Side-chain substitutions in a minibinder against a thioredoxin-like protein

A tryptophan on one of the target's helices offered the broadest ring in the binding site. The site also included a phenylalanine and an isoleucine on loops, a stretch of strand with backbone available for hydrogen bonding, and several arginines. The target was a thioredoxin-like fold domain-containing protein from Hyphomicrobiales, and its designed partner was an 88-residue helical minibinder.

Target sequence: MYHIMSRKMLKSTLIGAILFGAVQLMAAASHAAELVMFERDGCVWCARWDRDVGPIYPKTDEAKLLPLRRINIDHAKDPGLGLSSPVRFTPTFVVIDQGREVGRITGYINDDAFWGLLGALAAKVTPPPRRGHT

Starting binder sequence: DDEDYSEEEMAEIVYYVFIIATYMYHEAGGKSKKLKKAIKLAGEYLKEKEGFDWEENMDEKPSEETYKYLMKSKKVRKMLKKYEKLAQ

Computed backbone of the complex, before any changes:
Amino acid sequence: MYHIMSRKMLKSTLIGAILFGAVQLMAAASHAAELVMFERDGCVWCARWDRDVGPIYPKTDEAKLLPLRRINIDHAKDPGLGLSSPVRFTPTFVVIDQGREVGRITGYINDDAFWGLLGALAAKVTPPPRRGHT
Amino acid sequence: DDEDYSEEEMAEIVYYVFIIATYMYHEAGGKSKKLKKAIKLAGEYLKEKEGFDWEENMDEKPSEETYKYLMKSKKVRKMLKKYEKLAQ
């Protein structure tokens, strides 16, 4: 069941790596990690995240590591994710790496709490190459 | 600590309490009448102030990561204590 998403993502990753065959593993790793935001219709705190953090998120280093994906649980027919447990609380932010849930943030409280929690989870993800050795 | 907070700031603190109390409630096996009442008190406040439909959100245990993060805040722990006393 969850294999349906993995199969499609695997094919897309392989196609995207055709241009650079020697880096297929790197390309797969860079597209394997993501931040999944679970939302539903009428979710007040989802809308608040969208106003407070949403415009900023694409500009951040966190977003480069964890591109945002949104799933509305009211409209999703088959989420097909490698979740550790079902999501009912919205918003819930799940960090996925290599098709597995690394952890999750339950609810949106404010931006300080969001960044603190996300930072802790991001540290568990395989980081992209960095040039921080000087 | 009784500053004139905006309704938004107060709602944030009570939302933390809601999440923490929900975590503790599920850790207790869904049997604590005190915690259930604390959840309801926080949830009803949030419903009145923000339109938060809290009943569906209490059905699932929050993440341990979220719980541990929120429990670091002295202000949040103090407000949780107030809600636990009100729930007695």
């Amino acid at each position: 069941m969850y294999h349906i998403m993995s199969r499609k993502m695997l094919k897309s990753t392989l196609i995207g790596a055709i241009l650079f065959g020697a880096v297929q593993l790197m390309a797969a790793a860079s597209h394997a990690a993501e931040l999944v935001m679970f939302e539903r219709d009428g979710c007040v705190w989802c809308a608040r995240w969208d106003r407070d953090v949403g415009p900023i998120y694409p500009k951040t280093d966190e977003a480069k590591l964890l591109p945002l994906r949104r799933i509305n649980i009211d409209h999703a027919k088959d989420p097909g994710l490698g979740l550790s447990s079902p999501v009912r609380f919205t918003p819930t932010f799940v960090v996925i790496d290599q098709g597995r849930e690394v952890g999750r943030i339950t609810g949106y409280i404010n931006d300080d709490a969001f960044w603190g929690l996300l930072g802790a989870l991001a540290a568990k993800v395989t980081p992209p190459p960095r040039r921080g050795h000087t | 600590d009784d500053e004139d907070y905006s309704e938004e700031e107060m709602a944030e603190i009570v939302y933390y309490v809601f999440i923490i109390a929900t975590y503790m409630y599920h850790e207790a096996g869904g049997k604590s009448k005190k915690l259930k009442k604390a959840i309801k008190l926080a949830g009803e406040y949030l419903k009145e102030k923000e339109g938060f439909d809290w009943e569906e959100n209490m059905d699932e245990k929050p993440s341990e990561e979220t719980y541990k993060y929120l429990m670091k805040s002295k202000k949040v722990r103090k407000m949780l204590k107030k809600y636990e006393k009100l729930a007695q």

Every structure and every effect on binding described here came from computation, not experiment.

In the starting model, the binder's first helix lay across the target's Trp45, Phe89 and Ile109. Its third helix met target Arg40, Phe89 and Thr90, while the following loop and fourth helix ran along target Arg104 and Thr106 and onto a neighbouring helix. Each variant was made from, and compared with, the best design so far, called the parent sequence. All substitutions were in the binder.

Given tyrosine 16 to tryptophan and asparagine 57 to leucine, the first variant was expected to bind about as well as the parent sequence. Trp16, on the first helix, still rested on target Ile109 but lacked the tyrosine's hydrogen bond to Asn110. Leu57, on the third, traded a hydrogen bond to the target's Thr90 backbone for contact with Arg88, which also gained a salt bridge from binder Glu56. Gains and losses may have cancelled, and neither substitution was kept.

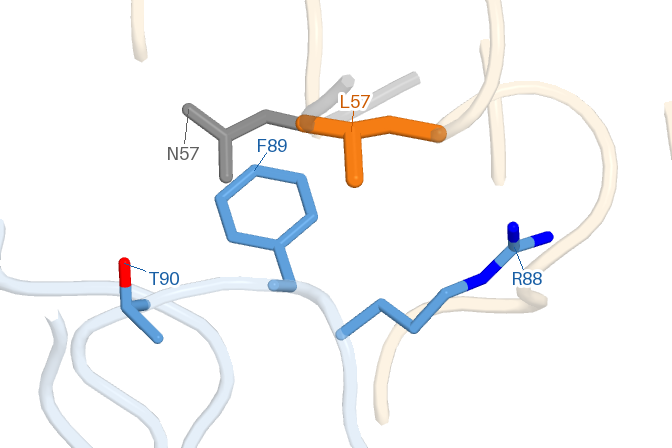
Asparagine 57 to leucine beside target Arg88, Phe89 and Thr90, with the old side chain gray, the new one orange and target residues blue. Only one of the repeated predictions is pictured each time, with dashes for its possible hydrogen bonds; a bond that most other predictions lack is treated as absent in the text.

With tyrosine 15 to isoleucine, the binder's predicted engagement with the target faded. The tyrosine had reached from the first helix to target Trp45, Phe89, Tyr108 and Ile109, whereas isoleucine met only Trp45 and Ile109. Isoleucine branches close to the backbone, so it may have been too rigid to settle well between them. Tyr15 stayed.

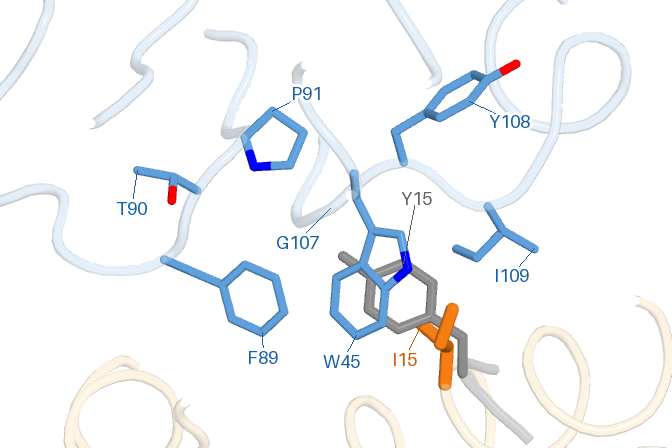
Tyrosine 15 to isoleucine among target Trp45, Phe89, Tyr108 and Ile109.

Asparagine 57 to aspartate was assessed with threonine 66 to glutamine, and the computed verdict was a large loss. Asp57 stayed against target Phe89 but lost the hydrogen bond to the Thr90 backbone, perhaps because a carboxylate, unlike an amide, has no hydrogen to donate. Gln66, on the fourth helix, preserved the threonine's contacts with target Thr106 and added Ile109. The pair was dropped, with neither substitution isolated as the cause.

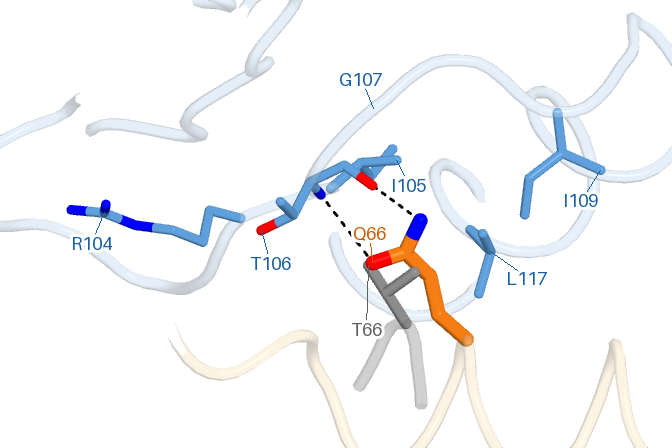
Threonine 66 to glutamine near target Arg104, Thr106 and Ile109.

With isoleucine 19 to glutamate in place, the binder was predicted to bind far worse. Ile19, on the first helix, had lain against target Phe89 and Ile109. The variant could not be placed reliably on the target, so its contacts were unknown, but burying a charge between nonpolar side chains is generally costly. The parent sequence was retained.

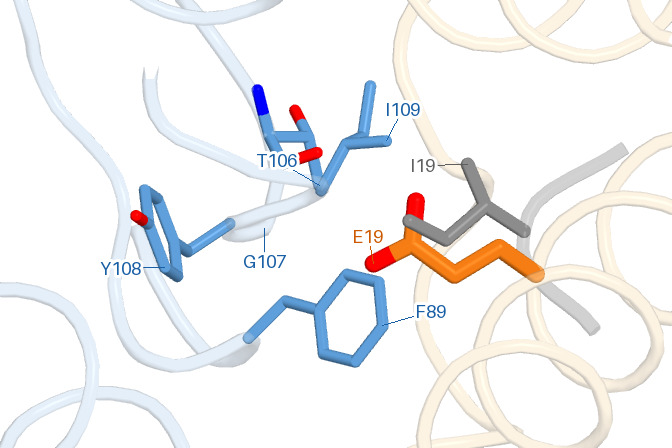
Isoleucine 19 to glutamate with target Phe89, Tyr108 and Ile109.

Glutamate 8 to aspartate and methionine 10 to glutamate, compared with the parent sequence, produced roughly equivalent modelled binding. The shorter Asp8 only grazed target Arg48, where glutamate had formed a salt bridge, and position 10 had no stable contact before or after. Binder Tyr16 picked up a hydrogen bond to the target's Ile109 backbone. The salt bridge appeared dispensable, and neither first-helix substitution was adopted.

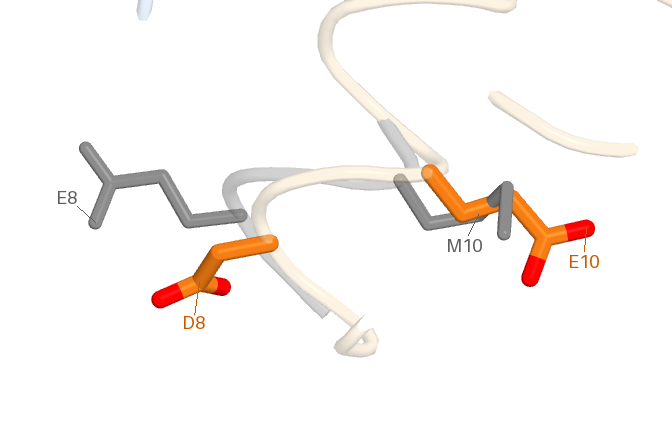
Glutamate 8 to aspartate and methionine 10 to glutamate, with the old binder laid onto the new pose and no target residue near enough to draw.

Predicted affinity after phenylalanine 18 to histidine and threonine 66 to tyrosine stood far below that of the parent sequence. Phe18 had leaned on target Phe89, and Thr66 had hydrogen-bonded to the target's Thr106 backbone. No trustworthy arrangement emerged for the variant. A more polar ring at 18, a bulky one at 66, or both could have been responsible, and both were discarded.

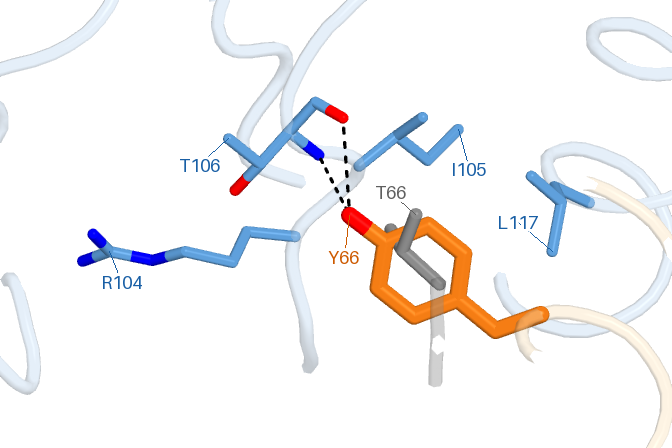
Threonine 66 to tyrosine near target Arg104, Thr106 and Leu117.

Given tyrosine 15 to methionine and asparagine 57 to glutamine, the variant was expected to surpass the parent sequence in binding by a wide margin. Met15 touched target Trp45 and Ile109, while Gln57 preserved the contact with target Phe89 and the hydrogen bond to the Thr90 backbone. Along the first helix, binder Glu8 gained a salt bridge to target Arg51, Ala11 met target Trp45, and Glu12 met target Ile109.

Methionine had the same partners as the earlier isoleucine, so the list of partners alone did not explain the result. Its flexible, unbranched chain may have let the helix seat better, or the longer amide at 57 may have helped. Both substitutions entered the parent sequence and shared the credit.

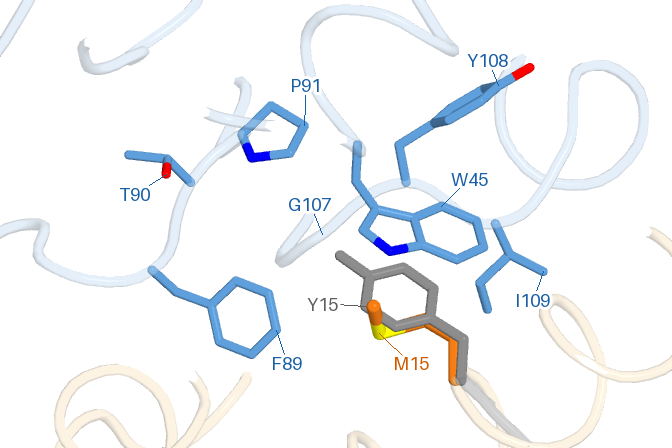
Tyrosine 15 to methionine among target Trp45, Phe89, Tyr108 and Ile109.

With glutamate 8 to leucine, predicted engagement remained steady. The salt bridges to target Arg48 and Arg51 disappeared, and leucine merely brushed Arg48. Surface salt bridges often contribute little because water solvates the separated charges well, which may have applied here. Glu8 was retained.

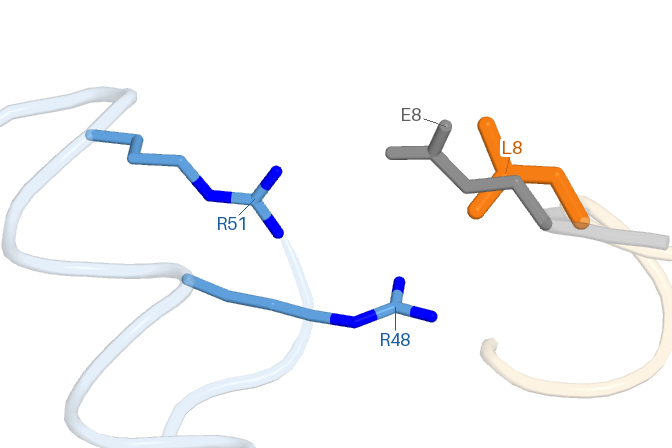
Glutamate 8 to leucine beside target Arg48 and Arg51.

Alanine 11 to methionine was assessed with glutamate 60 to leucine, and the computed verdict was a heavy loss. Position 11 touched target Trp45 either way. In the parent sequence, the loop residue Glu60 hydrogen-bonded to the backbone of target Arg88 and Phe89, lay against Phe89 and formed a salt bridge with Arg104. Leucine offered only packing against target Pro86 and Arg88. Losing that polar network was a plausible cause, although crowding by Met11 could not be excluded. Neither was kept.

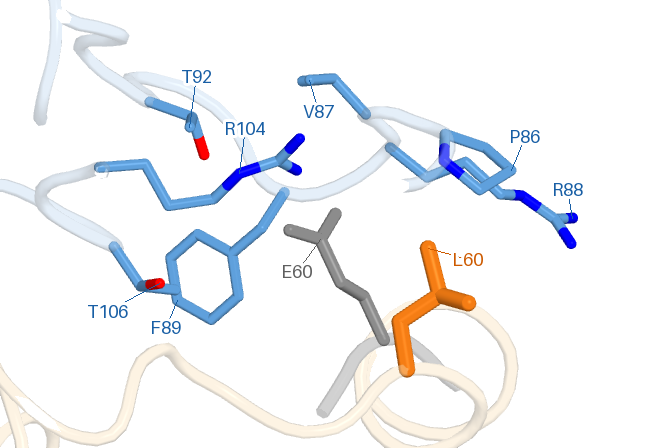
Glutamate 60 to leucine with target Pro86, Arg88, Phe89 and Arg104.

With glutamate 8 to leucine and phenylalanine 52 to isoleucine in place, the binder was predicted to bind much worse. Phe52 had reached from a loop to target Trp45 and Phe89, but isoleucine made no lasting contact. Leu8 only skimmed Trp45, binder Glu12 shifted from target Ile109 and Asn110 to Trp45 and Arg48, and Met15 lost Ile109. Because Leu8 alone had been neutral, the missing ring at 52 was the likelier cause. The variant was set aside.

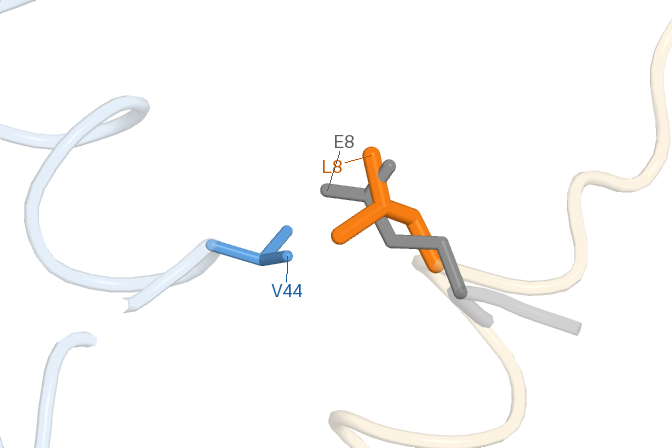
Glutamate 8 to leucine near target Val44, with the old binder laid onto the new pose.

Leucine 46 to lysine, on the binder's second helix, produced looser modelled binding than the parent sequence. Lysine lay against target Trp45, which leucine had scarcely reached, but binder Glu50 exchanged its salt bridge with target Arg48 for a hydrogen bond to Trp45. A positive charge may have been unwelcome near this arginine-bearing helix, despite the added contact. Leu46 stayed.

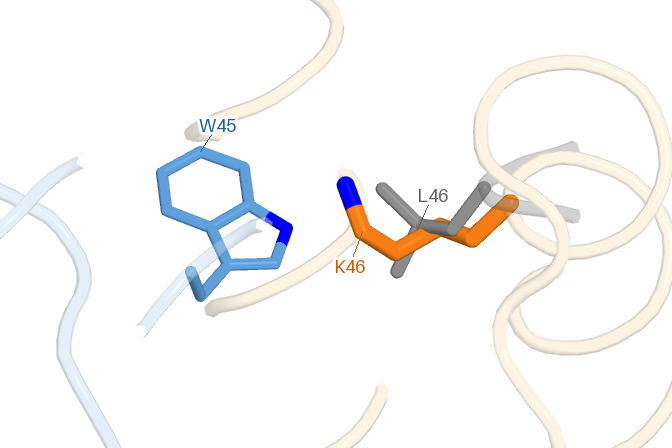
Leucine 46 to lysine beside target Trp45.

Predicted affinity after glutamate 12 to phenylalanine and phenylalanine 18 to isoleucine stood far below that of the parent sequence. Position 12 left target Ile109 and Asn110, giving up a hydrogen bond, and lay against Trp45 and Arg48 instead. Ile18 failed to hold target Phe89. Binder Met15 and Ile19 also lost target Ile109, and Glu50 lost its salt bridge. New contacts elsewhere apparently did not make up for a shifted first helix, and the pair was rejected without separating their effects.

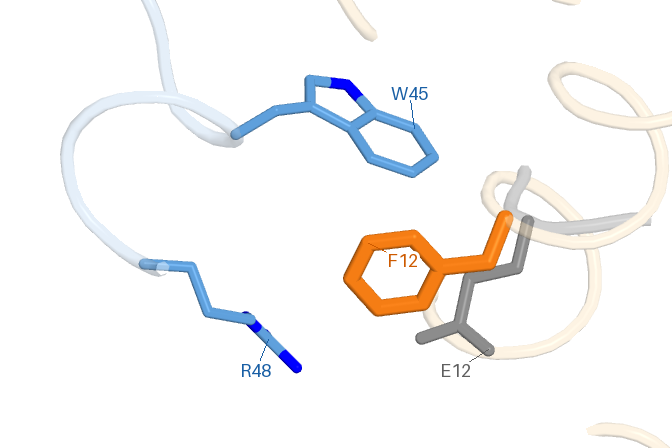
Glutamate 12 to phenylalanine near target Trp45 and Arg48, with the old binder laid onto the new pose.

Given tyrosine 16 to phenylalanine, the variant was expected to roughly equal the parent sequence in binding. Both rings rested on target Ile109. By this stage the tyrosine no longer hydrogen-bonded to target Asn110, so its hydroxyl probably had little to contribute. The parent sequence was unchanged.

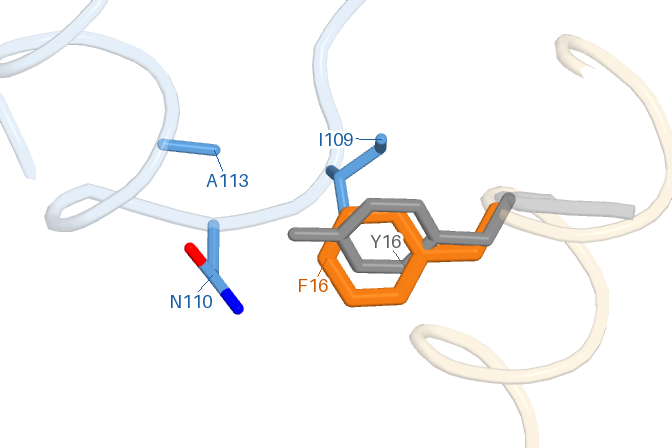
Tyrosine 16 to phenylalanine with target Ile109, Asn110 and Ala113.

With tyrosine 16 to alanine, predicted engagement intensified. A methyl group was enough to touch target Ile109, although binder Glu12 and Ile19 lost their contacts with that residue and Phe52 lost target Phe89. The contacts did not explain the improvement. Alanine's strong preference for helices, or relief of crowding, might have contributed. Ala16 joined Met15 and Gln57 in the parent sequence.

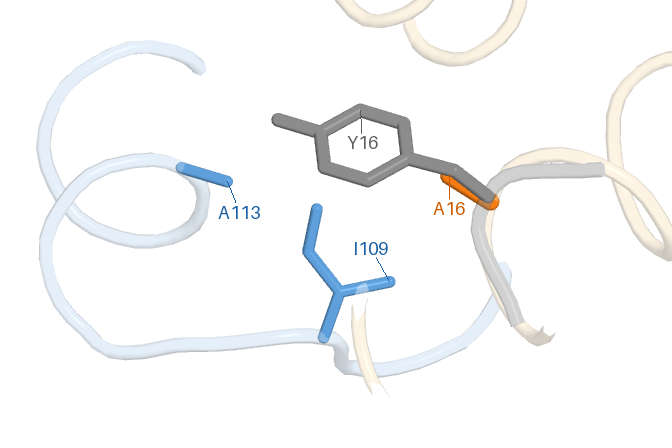
Tyrosine 16 to alanine with target Ile109 and Ala113.

Isoleucine 19 to valine was assessed with glutamate 50 to tyrosine, and the computed verdict was neutral. Valine, smaller but still nonpolar, maintained contact with target Phe89. Tyr50, on the second helix, stayed against target Trp45 without the salt bridge to Arg48. Binder Leu46 gained contact with Trp45 as Ala11 lost it, and Glu12 regained target Ile109. These exchanges seemed to balance, and neither substitution was carried forward.

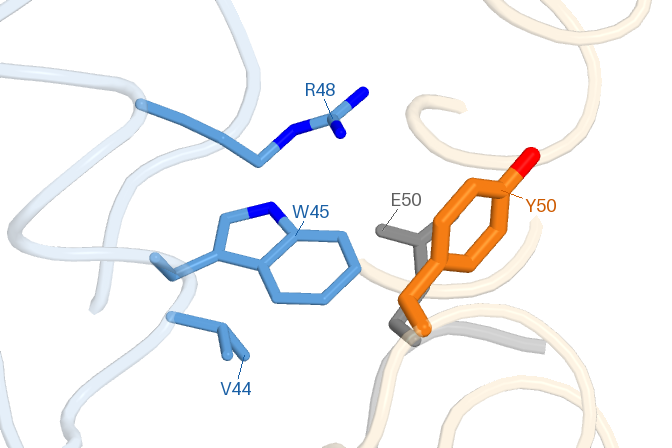
Glutamate 50 to tyrosine beside target Val44, Trp45 and Arg48.

With threonine 66 to serine in place, the binder was predicted to bind about the same. Serine kept the hydrogen bond to the target's Thr106 backbone while losing the packing against that residue, which suggested that threonine's methyl group mattered little. Thr66 remained.

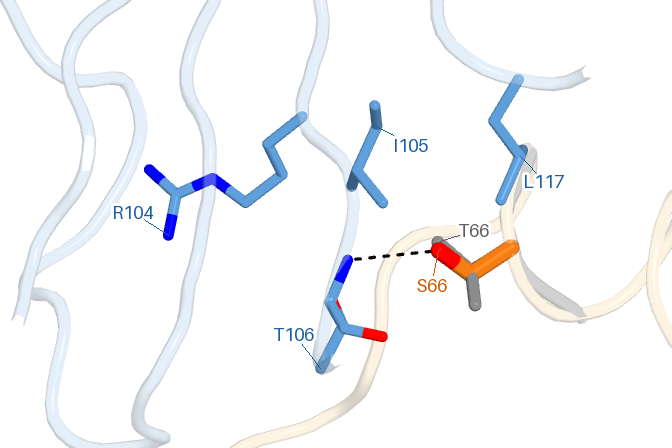
Threonine 66 to serine near target Arg104, Ile105 and Thr106.

Methionine 15 to leucine and phenylalanine 18 to tryptophan produced modelled binding comparable to that of the parent sequence. Leu15 still bridged target Trp45 and Ile109, and Trp18 kept an aromatic ring against target Phe89. Neighbouring binder residues gained and lost contacts with the same target side chains. Preserving the chemical character of both positions appeared sufficient, but the pair was not adopted.

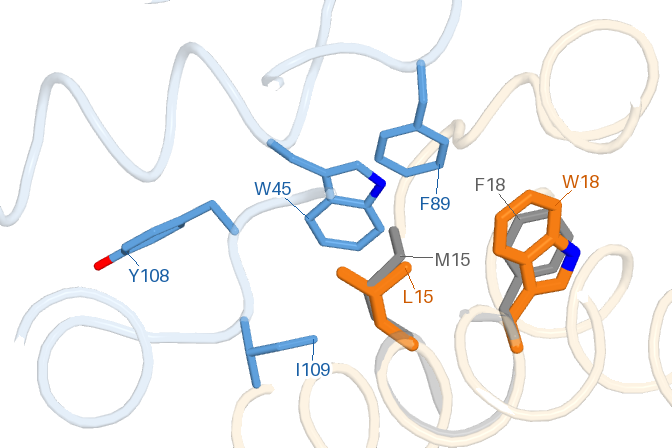
Methionine 15 to leucine and phenylalanine 18 to tryptophan among target Trp45, Phe89, Tyr108 and Ile109.

Predicted affinity after glutamate 12 to glutamine stood about level with that of the parent sequence. Glutamine preserved the hydrogen bond to target Asn110 and added contacts with Trp45 and Ile109. The negative charge therefore seemed unnecessary, and the extra contacts brought no evident benefit. Glu12 stayed.

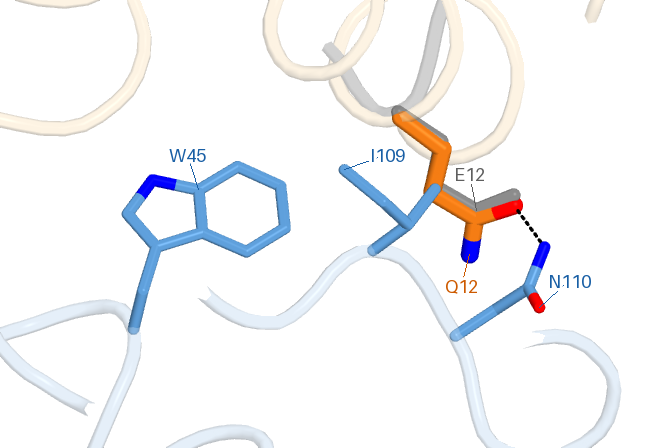
Glutamate 12 to glutamine with target Trp45, Ile109 and Asn110.

The best design overall carried tyrosine 15 to methionine, tyrosine 16 to alanine and asparagine 57 to glutamine. It was predicted to bind far better than the starting design, and its interface was modelled with confidence.

Final binder sequence: DDEDYSEEEMAEIVMAVFIIATYMYHEAGGKSKKLKKAIKLAGEYLKEKEGFDWEEQMDEKPSEETYKYLMKSKKVRKMLKKYEKLAQ

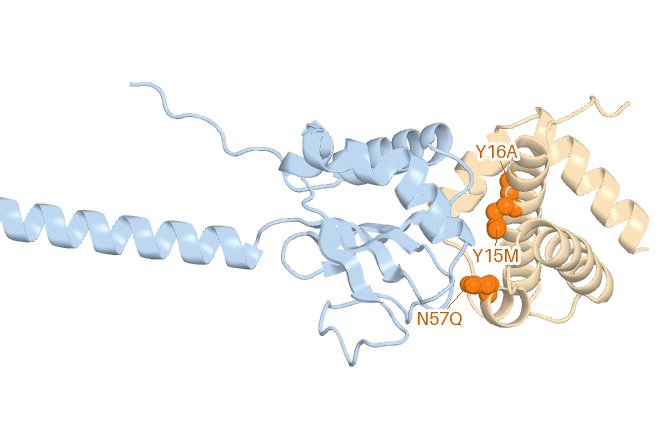
The whole final complex, with the target pale blue, the binder pale orange and the side chains that differ from the start as orange spheres.

The predictions favored a binder that covered target Trp45, Phe89 and Ile109 with well-fitting nonpolar side chains. On the binder, that meant methionine or perhaps leucine at 15, alanine in preference to a ring at 16, an aliphatic residue at 19, and probably aromatic rings at 18 and 52. Around this core they favored polar groups that could hydrogen-bond to the target's backbone: glutamine at 57 for Thr90, glutamate at 60 for Arg88 and Phe89, and threonine or serine at 66 for Thr106. Binder position 12 accepted glutamate or glutamine opposite target Asn110, and the salt bridges from position 8 were optional. Binder Pro62, Ser63, Glu65, Tyr69 and Leu70 lined the rest of the site but were never varied.

The clearest things to avoid, according to the predictions, were glutamate at binder position 19, isoleucine at 15 and lysine at 46. Paired substitutions also cautioned, less directly, against histidine or isoleucine at 18, isoleucine at 52, aspartate at 57, leucine at 60, and bulkier side chains at 11, 12 and 66. Against this target, additional contacts did not by themselves mean tighter predicted binding.